# Nanobody variants against a DUF1795 domain-containing protein

The target was a DUF1795 domain-containing protein from unclassified Leptolyngbyaceae.

Target sequence: MAATSRVPLLTLEDLPPGFIRNSDETMQSSSSGAIANCEAARAQGYAFVLQHDGDAIEQVCVTSSPLSSIFGENETTSPVGEAFLDAMLSSPDALSQLLGQEKPADLEFLELTDIGDSAVGFRGTVEAIGKADIALFREGATLNTIFIIHPNRPVPLTSLQEVASQLSERL

Starting nanobody, numbered sequentially along the chain: QVQLQESGGGLVQPGGSLRLSCAASGFIYSILIMRWYRQAPGEEREFVAFIVGNMPPTNYADSVKGRFTISRDNGKNTLYLQMNSLKPEDTAVYFCVALDLLLSDSWGQGTQVTVSS

Modelled complex:
């Protein structure tokens, strides 16, 4: 694959109106303590925040990682690593068992349609982050995660399915 | 915010055994994948083993297959590496690495393993 297309995986035009990029400068000027760090997403340029009256009301963090970065470059990124990820992402039950000790008490699985090679979506309150809609999916030789953090709403303004679809098309 | 602390390294004779531990603490996201890496002096970091949760499929670098066993404690964020039949070429600093749901890696400080007569 051509590694340097440089078409962004996600832009502000893909999000509801009012989002801005979540940079180090944005983090420092926010009056809300509810902004998740999302360090990896910020480093890749895919962390965004929606503010109202100086408070962060919704945040989107996207990270895409090559399997070679996760499993090493030589031999474990091939079908073995993909098979392990696909098994982990194969069902809500498999992911729920993996999350065991850190599983949100309000965990709700979300259906994702036509996302990547394997995908799981869920909603729950994650310690230190708050209420979030989360997708975890493999697309080829990448593992991808989307966090939509919406601490004061039961459903986010940003659609997890739509963001995941954009990423999957552009990966 | 995940903090990782390795322990169990030391000096051992060829053919001996050591058991490394890696305790995770701090911010508690669900850790998806834990790995061991090692780095010999003057060398790049080398993958050793990974485990996904406590599920049976694990994988090892060819150089350690059959001699090393990775495991993870049920209900605790503790990773182990049992090292048997140690050779001088296993001498390295061993690192524990955790990948969380945000796909962020946290690295431990490392523990020295020296295999020498």
């Amino acid at each position: 694959m051509a590694a340097t297309s440089r078409v962004p995986l996600l832009t502000l035009e893909d999000l509801p109106p009012g989002f801005i990029r979540n940079s180090d400068e944005t983090m420092q000027s926010s009056s809300s303590g509810a902004i998740a760090n999302c360090e990896a997403a910020r480093a890749q340029g895919y962390a965004f925040v929606l503010q109202h009256d100086g408070d962060a009301i919704e945040q989107v963090c996207v990270t895409s990682s090559p399997l070679s970065s996760i499993f090493g470059e030589n031999e474990t990124t091939s079908p073995v690593g993909e098979a392990f990820l696909d098994a982990m992402l194969s069902s809500p039950d498999a992911l729920s068992q993996l999350l065991g000790q850190e599983k949100p008490a309000d965990l709700e699985f979300l259906e994702l349609t036509d996302i990547g090679d394997s995908a799981v979506g869920f909603r729950g309150t994650v310690e230190a982050i708050g209420k979030a809609d989360i997708a975890l999916f493999r697309e080829g030789a990448t593992l991808n995660t989307i966090f939509i953090i919406h601490p004061n709403r039961p459903v986010p303004l940003t659609s997890l399915q739509e963001v995941a679809s954009q990423l999957s098309e552009r990966l | 915010q995940v903090q990782l602390q390795e322990s169990g390294g030391g000096l051992v004779q060829p053919g001996g055994s050591l058991r490394l531990s890696c305790a995770a603490s701090g911010f508690i996201y669900s850790i998806l994948i834990m790995r061991w890496y090692r780095q010999a002096p003057g060398e790049e970091r080398e993958f050793v083993a990974f485990i996904v949760g406590n599920m049976p499929p694990t994988n090892y670098a060819d150089s350690v297959k059959g001699r090393f066993t990775i495991s993870r404690d049920n209900g605790k964020n503790t990773l182990y590496l049992q090292m048997n039949s140690l050779k001088p070429e296993d001498t390295a600093v061993y690192f524990c690495v955790a990948l969380d749901l945000l796909l962020s890696d946290s690295w431990g400080q490392g523990t020295q393993v020296t295999v020498s007569s």

Every structure and binding outcome described here was predicted by computation, and none was measured.

1. The first variant changed Leu99 to Ala and Leu103 to Tyr in the nanobody's CDR3. Leu99 had rested on the target's Ile70, and Leu103 on its Thr63, Leu143, Asn144 and Thr145. The variant was predicted to bind far less strongly than the starting design, which remained the incumbent. No reliable pose emerged. Shortening one leucine while enlarging the other may have spoiled the loop's fit.

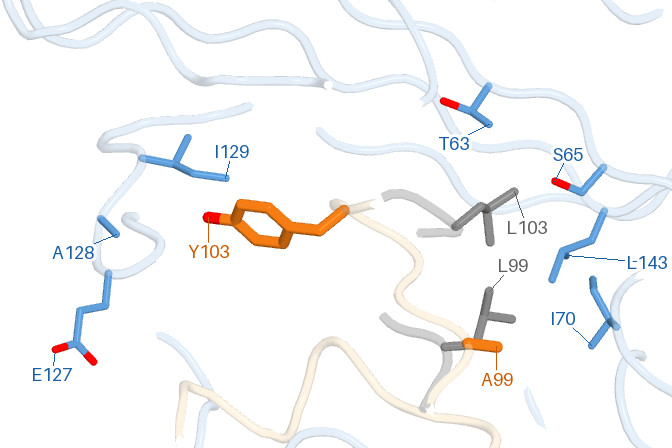
Leu99 to Ala and Leu103 to Tyr, overlaid on the earlier pose near target Thr63, Ile70 and Leu143, with old side chains gray, new ones orange and target residues blue. In every panel, a dashed line is a polar contact in that particular model; the description keeps to bonds found in a majority of the models.

2. Next came Ser30 to His, Ile33 to Arg and Leu101 to Ile. Ser30 had grazed the target's Leu99 and Glu102, Ile33 had met Phe71, and Leu101 had packed against Phe147 while its backbone hydrogen-bonded to Thr145. The prediction flagged a large affinity loss. The complex could not be placed confidently, though a charge beside the target's hydrophobic Phe71 was a plausible liability.

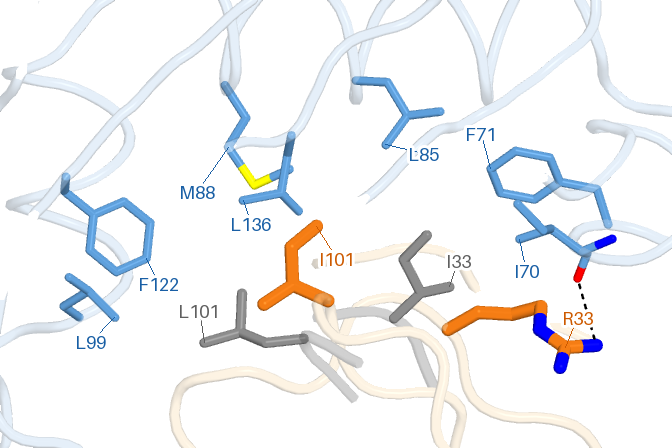
Ile33 to Arg and Leu101 to Ile, near target Ile70, Phe71 and Leu136.

3. Phe50 to Tyr was paired with Asp105 to Ser. Phe50, in CDR2, had lain against the target's Phe71 and Phe84, while Asp105 only brushed Ser69. The computed verdict was worse. Tyr50 kept Phe71 but exchanged Phe84 for Glu75, and Ser105 made no lasting contact. The added hydroxyl may have drawn the ring toward more polar surroundings.

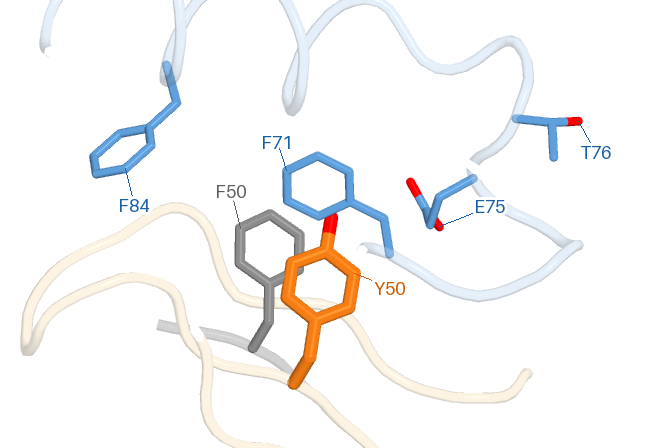
Phe50 to Tyr, with target Phe71, Glu75, Thr76 and Phe84.

4. This variant changed Leu99 to Trp, at the target's Ile70, and Leu103 to Ile, at the patch around its Leu143. The pair appeared unfavorable to binding in the model. Trp99 reached both Ile70 and Leu143, but the pose shifted, Ile103 merely skimmed Ala40, and the nanobody's Leu101 lost its backbone bond to Thr145. Extra bulk or altered branching probably unseated CDR3.

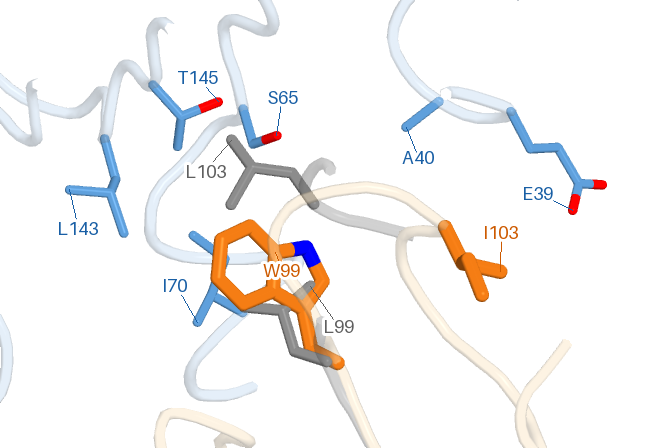
Leu99 to Trp and Leu103 to Ile near target Ala40, Ile70 and Leu143, with the old binder overlaid on the new pose.

5. Leu32 to Val, Arg35 to Lys and Phe50 to Leu went in together. Leu32 had touched the target's Met88, Leu98 and Leu136, Arg35 had packed on Ile70 and bonded to its backbone, and Phe50 had spanned Phe71 and Phe84. These mutations were predicted to hurt binding. In a shifted pose, Val32 scarcely reached Leu98, Lys35 kept only the hydrogen bond, and Leu50 held only Phe71. The smaller side chains apparently covered too little hydrophobic surface.

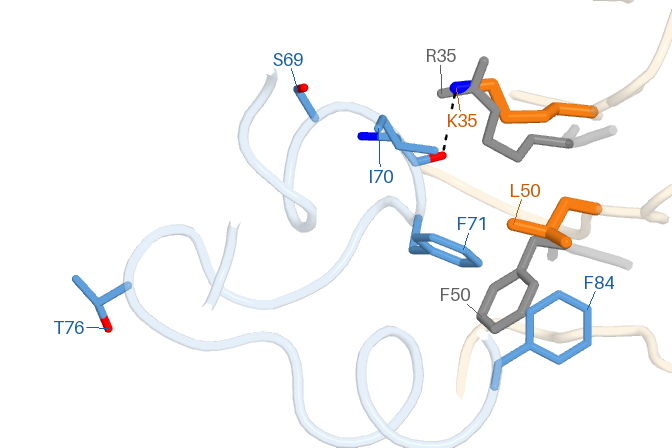
Arg35 to Lys and Phe50 to Leu, with target Ile70, Phe71 and Phe84.

6. Phe50 to Val was combined with Asn59 to Gln and Asp105 to Lys. Beside Phe50's aromatic contacts, Asn59 had lightly touched the target's Thr76, Val80 and Phe84, and Asp105 its Ser69. There was reason to expect weaker binding. Lys105 gained a hydrogen bond to the Ser69 backbone, but Gln59 remained marginal and Val50 made no steady contact. Losing the ring probably outweighed the new bond.

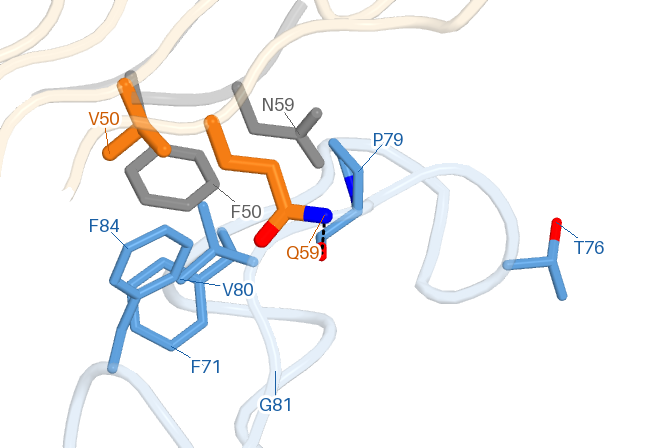
Phe50 to Val and Asn59 to Gln, near target Phe71, Val80 and Phe84.

7. Phe27 to Pro and Phe50 to Asn replaced rings that had rested on the target's Ala128 and on its Phe71 and Phe84, respectively. Predicted binding was much weaker. With no dependable pose, the cause was uncertain, although proline could have distorted CDR1 and asparagine offered little to an aromatic patch.

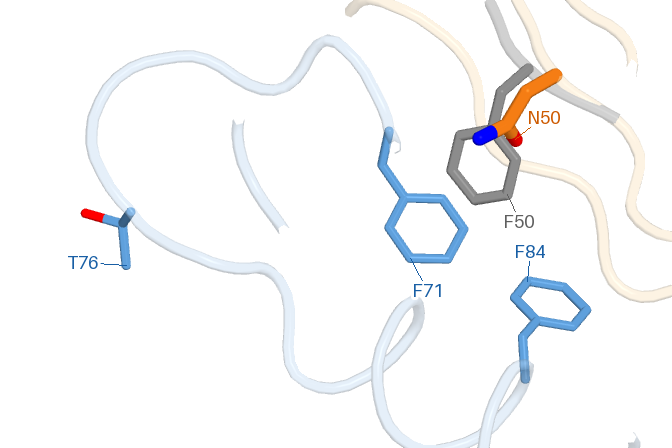
Phe50 to Asn, with target Phe71, Thr76 and Phe84.

8. CDR2 received Val52 to Phe, Gly53 to Arg and Met55 to Ser. Val52 had touched the target's Met88 and Leu98, Gly53 had grazed Leu98, and Met55 had no steady partner. The prediction flagged an affinity gain, and this variant became the incumbent. Phe52 settled against Phe71, Phe84 and Leu85, Arg53 packed on Leu98 and bonded to its backbone, and Ser55 stayed free. The nanobody's Arg35 and Tyr37 also gained bonds to the target's Ser69 backbone. Fuller aromatic packing and the new hydrogen bonds could both have contributed.

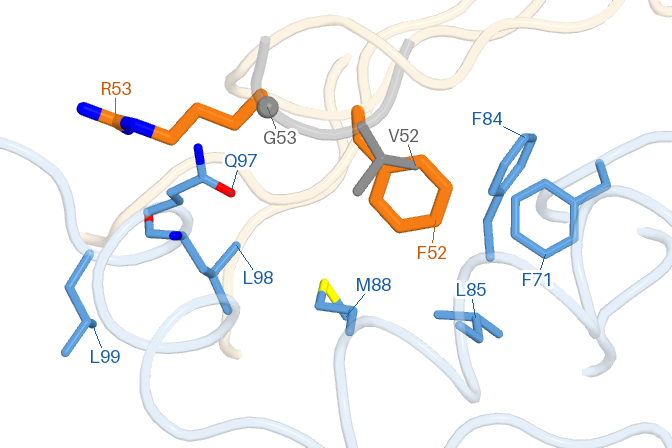
Val52 to Phe and Gly53 to Arg, among target Phe71, Phe84, Leu85 and Leu98.

9. The new incumbent was given Ser30 to Trp, Arg35 to Asn and Leu103 to Pro. Ser30 had brushed the target's Leu99, Arg35 had bonded to the Ser69 and Ile70 backbone, and Leu103 had covered the Leu143 patch. The computed call was far worse. Trp30 found Pro104, Phe122, Val126 and Ile134, but Asn35 bonded only to Ile70, and Pro103 left its patch for Phe147. The tryptophan's packing apparently could not repay those losses.

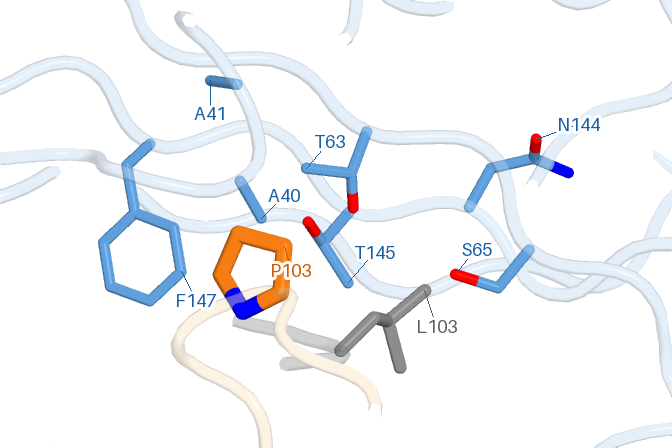
Leu103 to Pro, near target Thr63, Asn144, Thr145 and Phe147.

10. Phe50 to Gln, Phe52 to Trp and Pro57 to Trp all lay in CDR2. Phe50 had been touching the target's Phe71 and Thr77, Phe52 its Phe71, Phe84 and Leu85, and Pro57 its Phe84. In the model the combination was strongly unfavorable to binding. It gave no credible pose; perhaps the tryptophans crowded the site while glutamine removed useful packing.

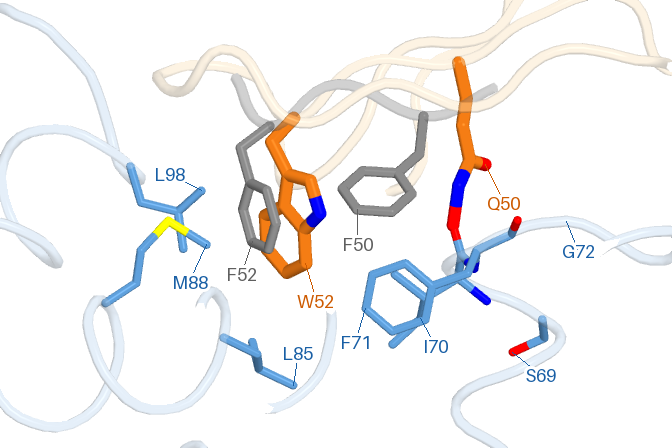
Phe50 to Gln and Phe52 to Trp, near target Phe71, Leu85 and Met88.

11. Tyr29 to Met, Phe50 to Met and Leu103 to Tyr altered contacts with the target's Ile129, Phe71 and Leu143 regions, respectively. The set was expected to hurt binding. The pose moved, with Met29 reaching Leu99, Pro104, Phe122 and Val126, Met50 retaining Phe71, and Tyr103 lying out by Asn37. Position 103 had again left its patch, suggesting a close fit for leucine there.

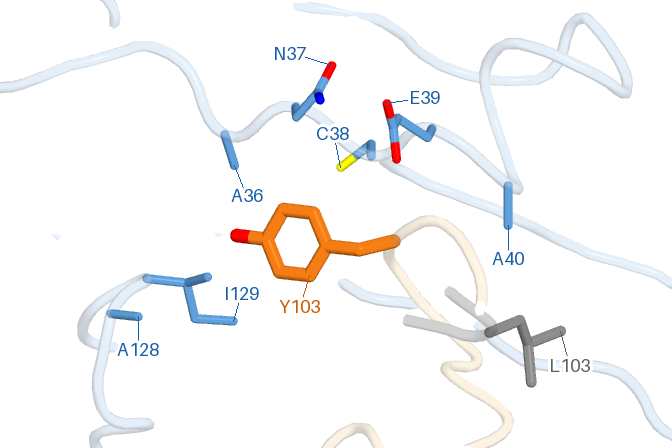
Leu103 to Tyr near target Asn37, Cys38 and Ala40, with the old binder overlaid on the new pose.

12. The next mutations were Arg35 to Val, Phe52 to Tyr and Leu102 to Phe. Arg35 had bonded to the target's Ser69 and Ile70, Phe52 had sat between Phe71 and Phe84, and Leu102 had packed on Phe147 with a backbone bond to Thr63. The calculation gave reason to expect much weaker binding. No pose was trustworthy. Valine could not supply arginine's hydrogen bonds, but either new ring might also have fitted poorly.

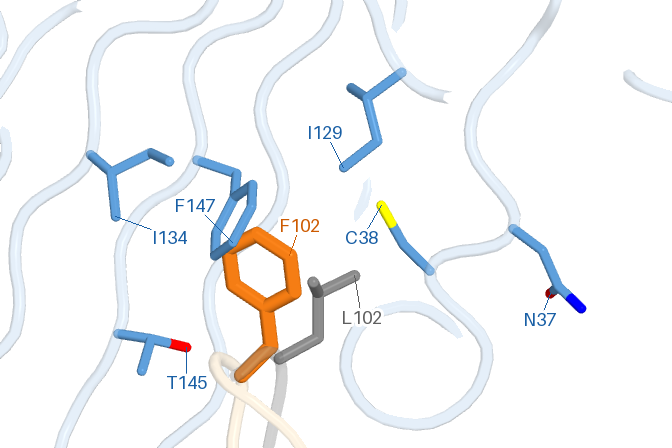
Leu102 to Phe, overlaid on the earlier pose near target Cys38, Ile129 and Phe147.

13. In CDR1, Tyr29 to Ser was paired with Ser30 to Leu. Tyr29 had leaned on the target's Ile129, and Ser30 had just reached its Leu99. The variant was predicted to bind more strongly and became the incumbent. Ser29 met Glu102, while Leu30 lightly touched Val126, Glu127 and Ile129. The nanobody's Phe27 gained packing on Glu127 and Ala128, and its Arg53 on Glu102. Moving the bulk along by one residue may have seated the loop better.

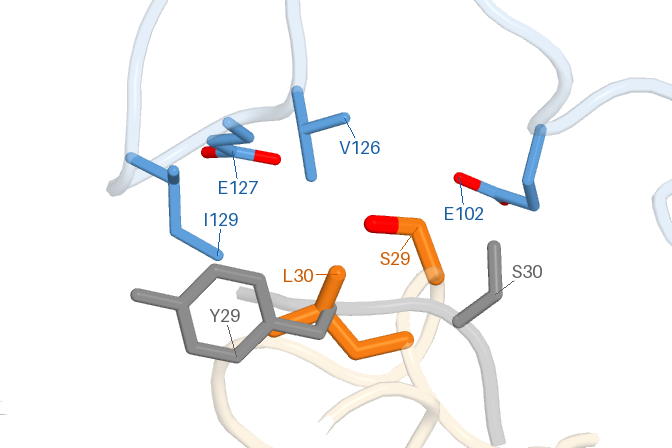
Tyr29 to Ser and Ser30 to Leu near target Glu102, Val126 and Ile129, with the old binder overlaid on the new pose.

14. Phe52 to His came with Thr58 to Val. Phe52 had packed against the target's Phe71, Phe84 and Leu85, while Thr58 skimmed Val80. The model flagged an affinity loss. His52 touched Phe84 and Leu98 but no longer Phe71 or Leu85, and Val58 behaved much like threonine. The smaller, more polar ring was the likelier cause.

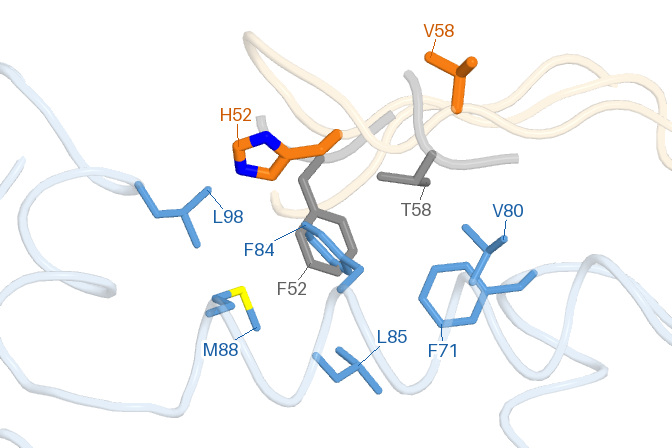
Phe52 to His and Thr58 to Val, with target Phe71, Val80, Phe84 and Leu98.

15. This variant carried Phe27 to Trp, Leu32 to Pro and Phe52 to Asp. Phe27 had covered the target's Glu127 and Ala128, Leu32 had grazed Leu98 and Leu143, and Phe52 had occupied the aromatic patch. The predicted result was far worse. The pose shifted, leaving Trp27 on Glu127, Pro32 on Leu98 and Asp52 on Phe84 alone. A carboxylate in that hydrophobic site was probably costly, and proline may have strained CDR1.

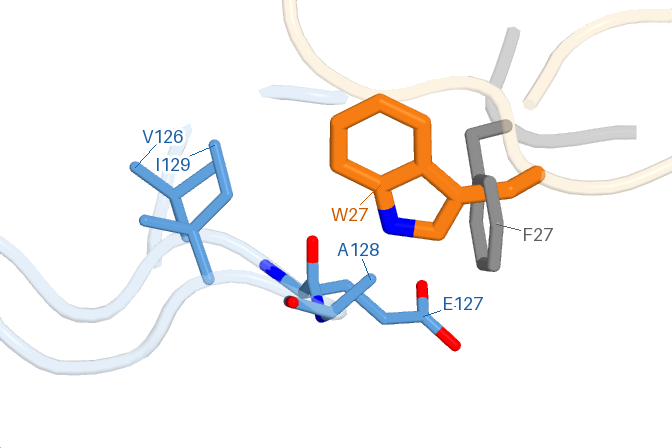
Phe27 to Trp, beside target Val126, Glu127, Ala128 and Ile129.

16. Arg53 to Ser was joined by Leu101 to Ile and Leu102 to Pro. Arg53 had lain against the target's Glu102, both leucines against Phe147, and Leu102 also against Ile129. The modelled effect on binding was unfavorable. Ser53 bonded to the Leu98 backbone, and Ile101 added Leu136 and a backbone bond to Thr145. Pro102 kept Phe147 and the Thr63 bond but lost Ile129. Giving up Glu102 and Ile129 may have outweighed the additions.

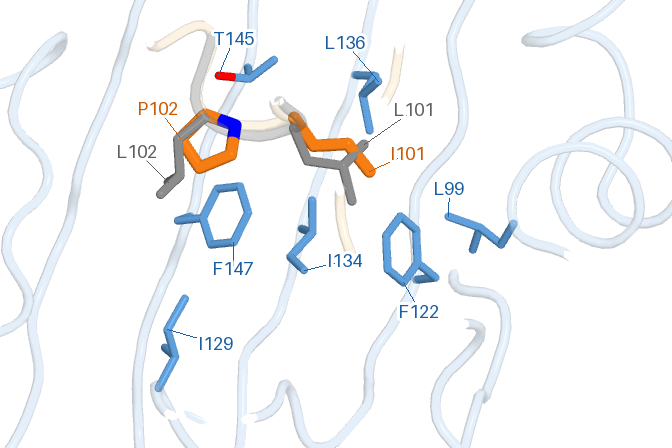
Leu101 to Ile and Leu102 to Pro, near target Ile129, Leu136, Thr145 and Phe147.

17. Pro57 to Val, Leu102 to Met and Ser104 to Thr followed. Pro57 by now lacked a steady contact, Leu102 touched the target's Ile129 and Phe147, and Ser104 brushed Ala40. These mutations were predicted to help binding, and the variant became the incumbent. Val57 and the nanobody's Ser55 engaged Phe84, Met102 added Cys38 to leucine's contacts, and Thr104 stayed peripheral. Methionine's flexible reach and the extra cover on Phe84 were both plausible contributors.

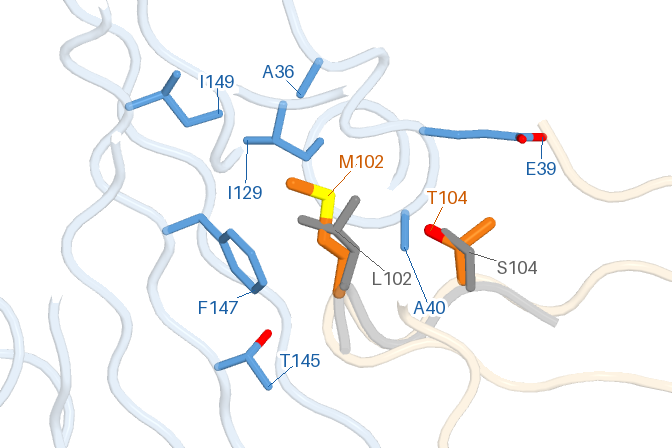
Leu102 to Met and Ser104 to Thr, near target Ala40, Ile129 and Phe147.

18. Phe27 to Met and Leu101 to Asp replaced residues resting on the target's Ala128 and Phe147, respectively. Binding was expected to be much weaker. Both contacts persisted, and Asp101 even added a backbone bond to Thr145, so the contacts alone did not explain the loss. Burying a charge against Phe147 was a likely cost.

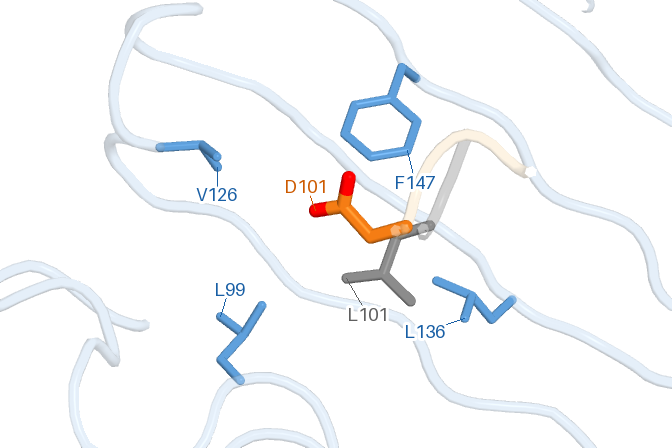
Leu101 to Asp, among target Leu99, Val126, Leu136 and Phe147.

The best design overall was variant 17, predicted to bind far better than the start and with a confidently modelled interface. It carried Tyr29 to Ser, Ser30 to Leu, Val52 to Phe, Gly53 to Arg, Met55 to Ser, Pro57 to Val, Leu102 to Met and Ser104 to Thr.

Final sequence: QVQLQESGGGLVQPGGSLRLSCAASGFISLILIMRWYRQAPGEEREFVAFIFRNSPVTNYADSVKGRFTISRDNGKNTLYLQMNSLKPEDTAVYFCVALDLMLTDSWGQGTQVTVSS

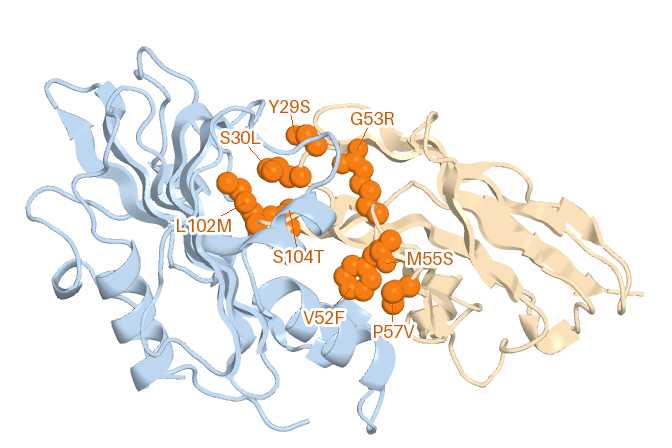
The final complex, with the target pale blue, the nanobody pale orange and side chains that differ from the start as orange spheres.

Since mutations always came in groups, the preference at any one position remained an inference. The predictions favored broad hydrophobic cover of the target's Phe71 and Phe84, from phenylalanines at nanobody positions 47, 50 and 52, supported by Ile33 and Val57. In CDR3 they favored flexible aliphatic side chains, with Leu99 on the target's Ile70, Leu101 and Met102 on Phe147, and Leu103 on the Leu143 patch. In CDR1 they favored Phe27 on the target's Ala128 and a small residue at 29, followed by a leucine facing Val126 and Ile129.

The favored polar contacts ran from the nanobody's Arg35 and Tyr37 to the target's backbone around Ser69, and from Asn54 to its Leu98 and Leu99 backbone. The nanobody's Arg53 finished in a salt bridge with the target's Glu102. The predictions argued against replacing Phe50, Phe52 or Leu103, shortening Arg35, putting charges at 33, 52 or 101, and introducing proline into the contacting loops.